The target is a bacterial protein containing the core domain of the adaptor protein ClpS. Its site is a mostly helical surface that mixes aromatic side chains with glutamates and glutamines, and the binder is a nanobody. All structures and outcomes here are model predictions, not laboratory measurements.

Target sequence: MDADGEKSLILHNDNVNTFQFVIESLIDVCKHTTEQAEQCAYLVHYKGKCDVKQGSFDFLRPMRHELVERGLNATID

Starting nanobody: EVQLVESGGGQVETGGSLRLSCQASGSISSLALVAWFRQRPGKEREFVATIFNATGGITYGSSVKGRFTISRDNAKSTVYLQMNSLKPEDTAVYYCYAEYKRIPSWGQGTQVTVSS

Backbone model:
């Protein structure tokens, strides 16, 4: 792991959450535009995952935490 | 509580075209999105196309991009899937899907069969 490098916040597909819930969460938590969030919701459903934000671990950690609190499946890598 | 009814399925030869229709019980302008999925024999249900209400944004699965076109007619409360250059691997039950106030709804499906 590159401790000094840029990390990616990854949203993974689940079989529970609707497109609308994912879209609203990405706008609220990751500050996506509506268009960005729609594209990511599509990729999560179609490809199984989407890179939704990039930054340092400390920058991404609260975003990952909030997504997980909402019931979404998010990781940092 | 949105009711979705698909129509337009049938049998067609390779290279042919079909247009599927999905009629909603209410106004489609109140839906967050409308999408098409399909289930091929022996496979899991897979994404085909989506049209998002907020932006009018359209997305397609890679296997159908360039061949299929999703569109809507608000006056008729209907979403269409125009399927061109059909292949035997497009044989599937096609399902209309929508979300209204975070509640998903599925249609009953319409069979498309593409013969060689």

Residues are numbered sequentially along each chain, not by an antibody scheme. The nanobody's CDR1 and CDR3 loops gather around the target's Thr18, Phe19 and Gln20, CDR2 reaches along the helix from Thr34 to Tyr42, and the framework meets Phe19, Tyr42, His45 and Tyr46. Each round mutates the working design, the best nanobody so far, and is judged against it.

We begin in CDR3 with R102V/P104H. Arg102 forms a salt bridge with the target's Glu24 and holds Gln20 through packing and a backbone hydrogen bond, while Pro104 rests on Thr18. The pair is predicted to weaken binding sharply. No reliable pose emerges, and either change could be responsible, though losing a rigid proline may loosen the loop.

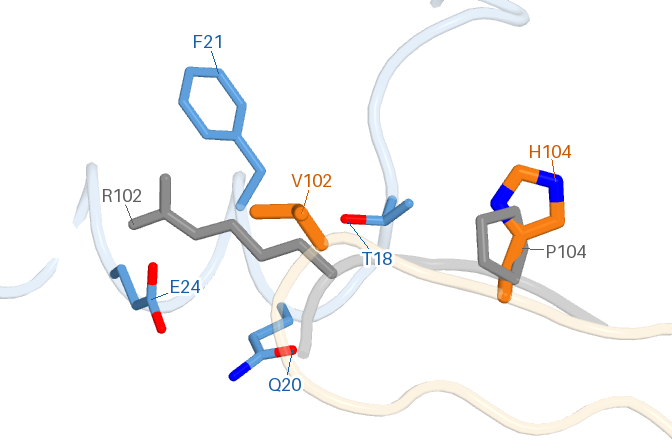
R102V/P104H overlaid on the earlier pose near the target's Thr18, Gln20, Phe21 and Glu24, with old side chains gray, new ones orange and target residues blue. Throughout, dashed lines are the polar contacts of just the one model drawn; the text follows the consensus of the predictions, so the two can differ.

T55F/T59K changes CDR2. Thr55 sits against the target's Thr34, Glu35 and Glu38, hydrogen bonding to the last, and Thr59 touches Tyr42. With these mutations, the complex is expected to form less readily. The new contacts are uncertain, but phenylalanine has no hydroxyl to offer Glu38, which may be part of the cost.

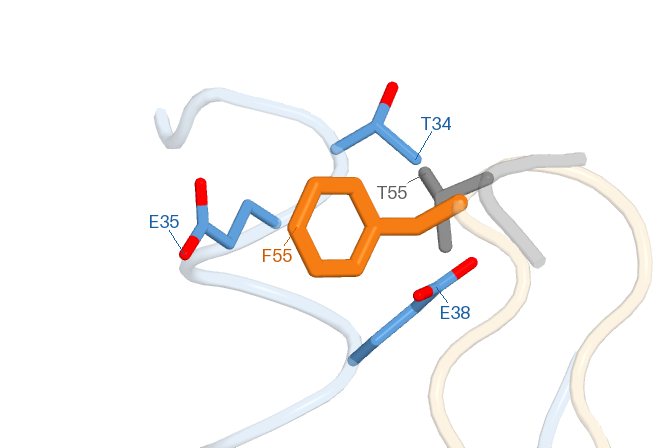
T55F beside the target's Thr34, Glu35 and Glu38.

G57K adds a side chain at a CDR2 position that has no steady contact with the target. The variant is a stronger predicted binder. Lys57 packs against the target's Gln39 and hydrogen bonds to it, and its positive charge plausibly suits this acidic stretch of helix. The working design now includes G57K.

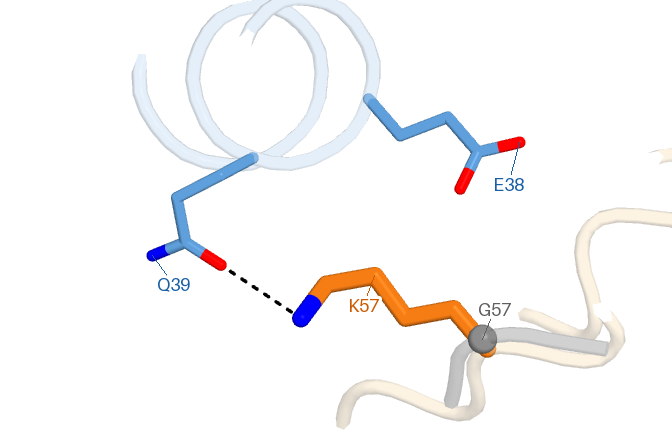
G57K with the target's Glu38 and Gln39.

Next comes E99Y/K101S, in CDR3. Glu99 lies against the target's Thr18 and Phe19 and hydrogen bonds to the backbone of Phe19 and Gln20, whereas Lys101 only grazes Gln20. The model reports badly impaired binding, with no trustworthy pose. Glu99 is the likelier loss, since a carboxylate accepts hydrogen bonds from backbone amides in a way tyrosine cannot easily copy.

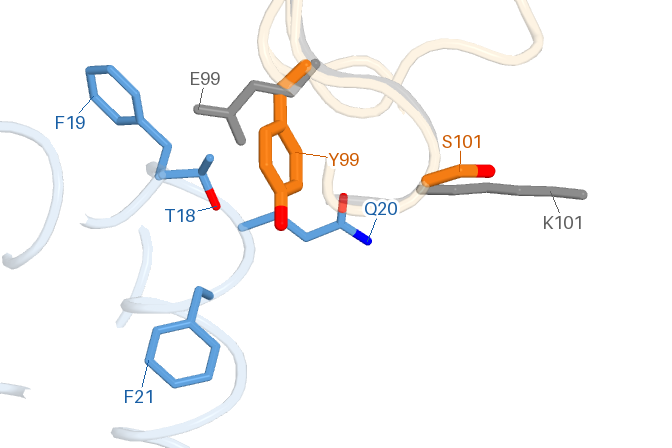
E99Y/K101S overlaid on the earlier pose, by the target's Thr18, Phe19, Gln20 and Phe21.

A32L/Y97L replaces CDR1's Ala32, which touches the target's Gln20, and CDR3's Tyr97, which leans on Phe19. Together they greatly weaken predicted binding. The model cannot place this variant with confidence. Leucine might crowd Gln20 at one position or cover Phe19 less well at the other.

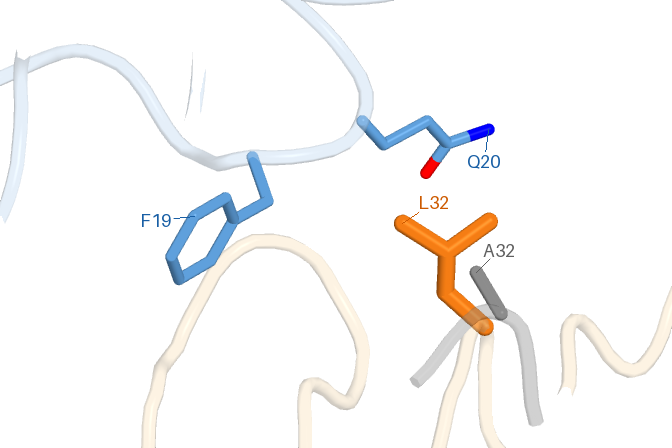
A32L next to the target's Phe19 and Gln20.

K57P swaps out the lysine that packs and hydrogen bonds with the target's Gln39. The modelled complex forms far less readily, and its pose is unresolved. The missing contact is probably not the whole story, because glycine managed without it. Proline may force the CDR2 backbone into an unsuitable shape.

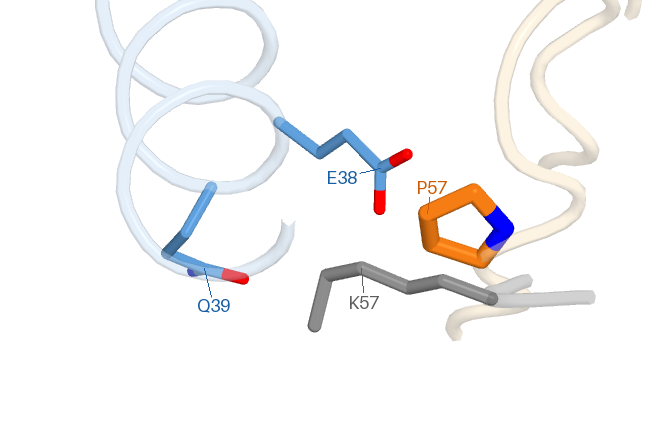
K57P near the target's Glu38 and Gln39.

F52I/T59L also alters CDR2, where Phe52 spans the target's Phe19, Ile23 and Glu38, and Thr59 meets Tyr42. This is a much weaker binder in the prediction, with no dependable pose. Isoleucine may be too short to bridge those residues as a ring does, although the leucine could also contribute.

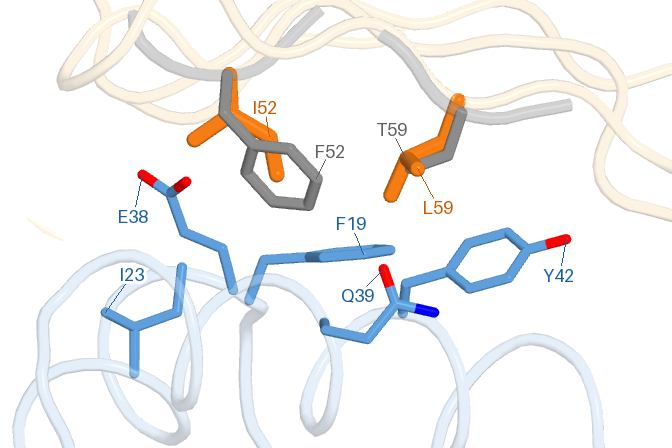
F52I/T59L among the target's Phe19, Ile23, Glu38, Gln39 and Tyr42.

L33F/R102L involves CDR1's Leu33, which presses on the target's Phe19, and Arg102, the partner of Gln20 and Glu24. The calculation gives severely impaired binding. Without a settled pose the cause stays open, but an extra ring may overfill the space around Phe19.

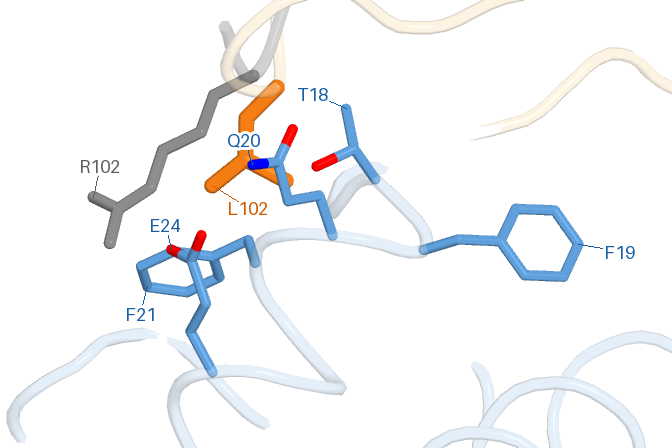
R102L overlaid on the earlier pose, with the target's Thr18, Phe19, Gln20, Phe21 and Glu24.

A32G/E99L removes the methyl group touching the target's Gln20 and the carboxylate bonded to the backbone of Phe19 and Gln20. Predicted binding falls steeply, and no clear pose remains. Leucine's side chain cannot hydrogen bond, which again casts suspicion on position 99, though glycine may also slacken CDR1.

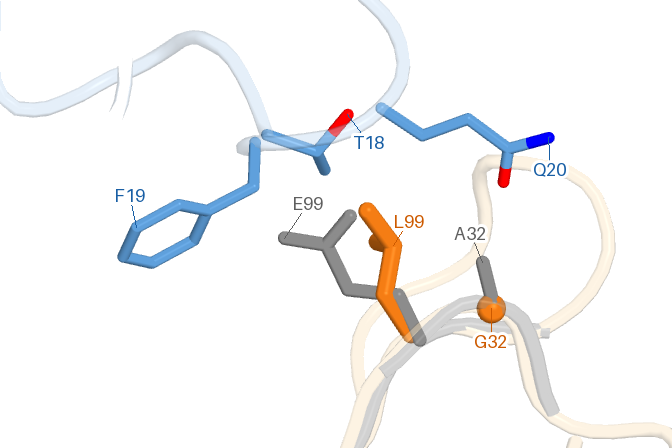
A32G/E99L overlaid on the earlier pose, beside the target's Thr18, Phe19 and Gln20.

In A54T/T55R, the CDR2 residues being replaced are Ala54, which brushes the target's Thr34 and Glu38, and Thr55, which nestles against Thr34, Glu35 and Glu38. The complex is predicted to form much less readily, with no firm placement. Arginine would seem to complement the glutamates, but the spot may only have room for something small. The added bulk at 54 could matter too.

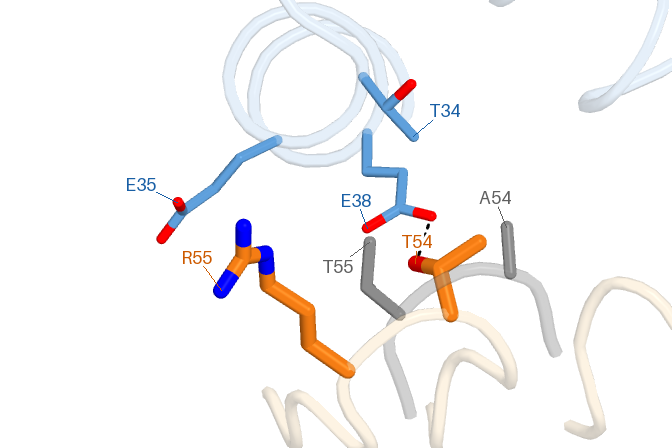
A54T/T55R by the target's Thr34, Glu35 and Glu38.

T59F/R102V changes the threonine on the target's Tyr42 and the arginine that engages Gln20 and Glu24. The result is a far stronger predicted binder, and both mutations join the working design. Phe59 covers Gln39 as well as Tyr42, while Val102 gives up the salt bridge and packs on Gln20 and Phe21. Elsewhere on the nanobody, Lys57 shifts from the target's Gln39 to Glu35, and Phe47 reaches Phe19.

Better nonpolar coverage at both ends of the site is a plausible explanation, though the credit cannot be divided. R102V was also in the first round, so the setback there probably came from P104H or from the different residues around it.

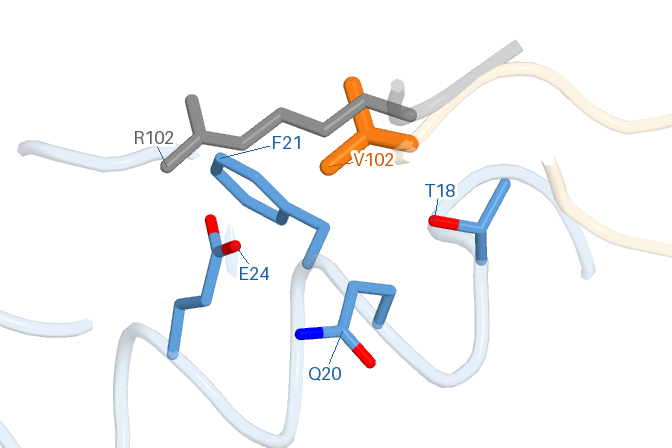
R102V with the target's Thr18, Gln20, Phe21 and Glu24.

F52S/E99F replaces the ring spanning the target's Phe19, Ile23 and Glu38, along with the glutamate that bonds to its backbone. The model returns heavily impaired binding and no credible pose. Serine presumably leaves a gap, and phenylalanine cannot supply the hydrogen bonds, so either could be enough.

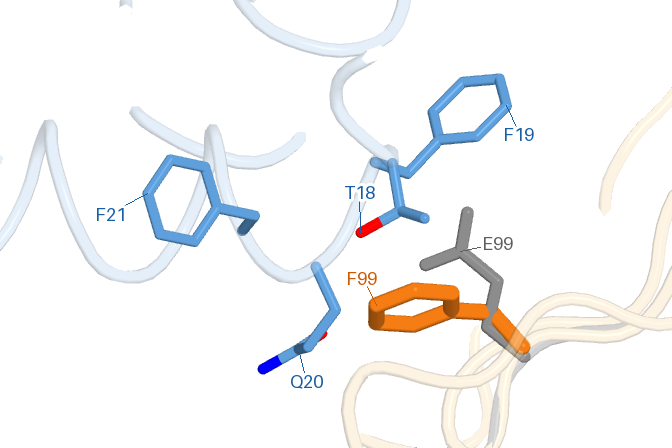
E99F overlaid on the earlier pose, near the target's Thr18, Phe19, Gln20 and Phe21.

E99D keeps the charge but shortens the side chain that reaches the backbone of the target's Phe19 and Gln20. This alone is predicted to weaken binding drastically, leaving the pose uncertain. Reach evidently matters along with charge: aspartate, one methylene shorter, probably cannot bring its carboxylate to the same amides.

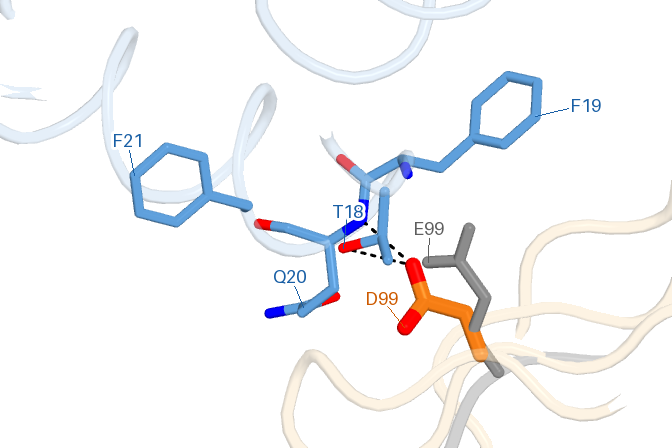
E99D beside the target's Thr18, Phe19, Gln20 and Phe21.

L33V/T50L trims Leu33, which contacts the target's Phe19, and enlarges CDR2's Thr50, which has no consistent partner. With this pair, the complex is expected to form more readily. Val33 stays on Phe19 and Leu50 joins it, while the framework's Phe47 leaves Phe19 and, along with Phe37, picks up contact with the target's His45. The smaller residue may make room for the larger, giving Phe19 a snugger pocket. Both mutations are kept.

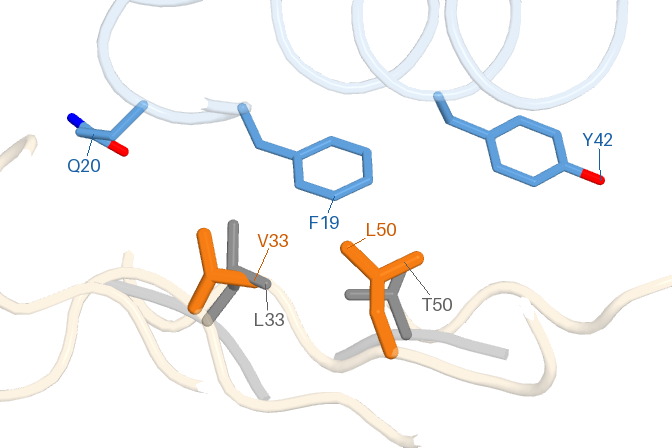
L33V/T50L around the target's Phe19, Gln20 and Tyr42.

K57I/F59T alters Lys57, by now only lightly touching the target's Glu35 and Glu38, and Phe59, which lies across Gln39 and Tyr42. The variant is a weaker predicted binder. Ile57 packs on Glu35, but Thr59 reaches only Tyr42, and the nanobody's Tyr60 loses its backbone hydrogen bond to that tyrosine. Reduced coverage of the helix may explain the drop, as may the loss of a positive charge near the glutamates.

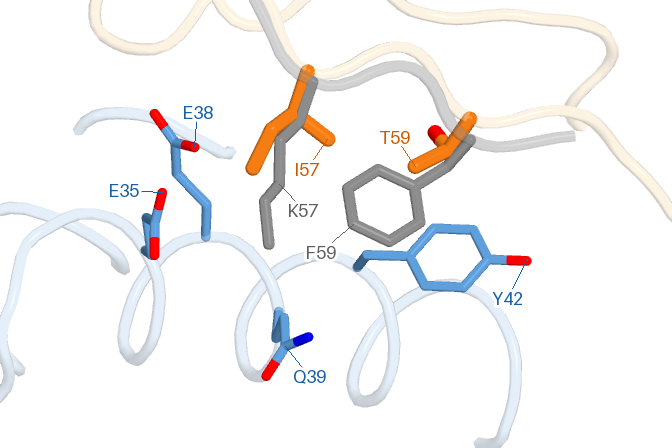
K57I/F59T along the target's Glu35, Glu38, Gln39 and Tyr42.

F59P/P104Q exchanges the ring on the target's Gln39 and Tyr42 and the proline on Thr18. The computed outcome is greatly impaired binding. Pro59 keeps only Tyr42, and Gln104 still meets Thr18. The nanobody's Phe52 gains contact with Tyr42, while Phe47 slips off His45. These modest shifts hardly explain so large a drop, and adding one proline while removing another may disturb the backbone.

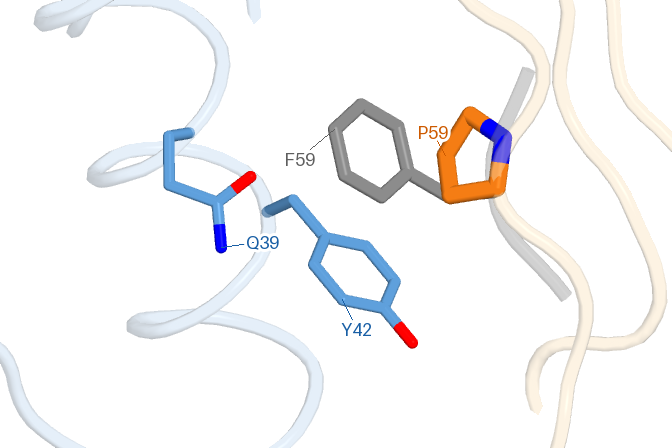
F59P against the target's Gln39 and Tyr42.

V102S replaces the valine that packs on the target's Gln20 and Phe21 and makes a backbone hydrogen bond to Thr18. The mutation weakens predicted binding. Ser102 merely skims Thr18, Gln20, Phe21 and Glu24, suggesting that valine's nonpolar bulk helps seat this part of CDR3.

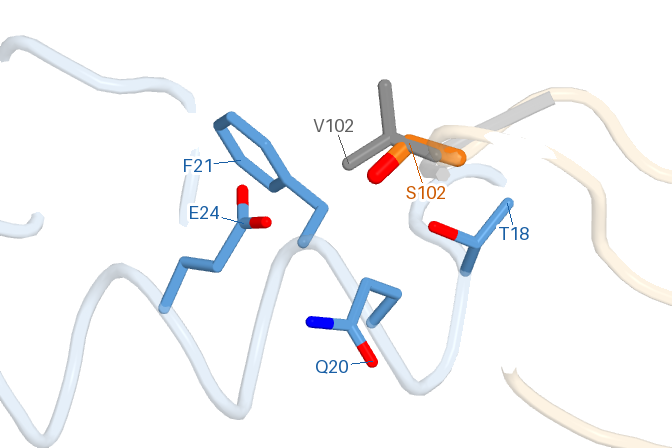
V102S near the target's Thr18, Gln20, Phe21 and Glu24.

The best design overall is therefore the one reached with L33V/T50L, carrying L33V/T50L/G57K/T59F/R102V relative to the start. It is predicted to bind far better than the original nanobody, and its interface is modelled with confidence.

Final nanobody: EVQLVESGGGQVETGGSLRLSCQASGSISSLAVVAWFRQRPGKEREFVALIFNATGKIFYGSSVKGRFTISRDNAKSTVYLQMNSLKPEDTAVYYCYAEYKVIPSWGQGTQVTVSS

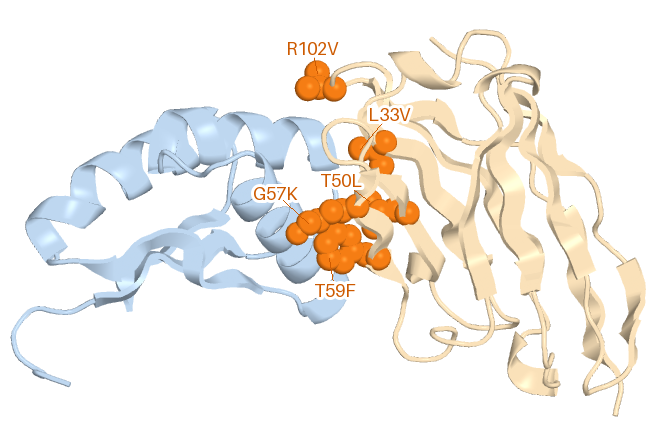
The whole final complex, with the target pale blue, the nanobody pale orange and the side chains that differ from the start as orange spheres.

For this target, the predictions favor a close nonpolar enclosure around Phe19, built from the nanobody's Val33, Phe37, Leu50, Phe52 and Tyr97. Beside it, they favor glutamate at binder position 99 to bond with the backbone of the target's Phe19 and Gln20, where even aspartate falls short. Valine at 102 suits the target's Gln20 and Phe21 better than serine, and the salt bridge to Glu24 appears dispensable.

Along the target's helix, the favored binder residues are a small hydrogen-bonding threonine at 55 for Glu38, lysine at 57 near the acidic patch, and an aromatic ring at 59 over Gln39 and Tyr42. The framework's Phe47, Tyr60 and Ser62 complete the interface at the target's Tyr42, His45 and Tyr46.

The predictions argue most clearly against replacing the binder's Glu99 or putting proline at 57. They also discourage shrinking Phe52 or Phe59, enlarging Thr55, and changing Ala32, Tyr97 or Pro104, though those warnings rest on paired mutations and are less certain.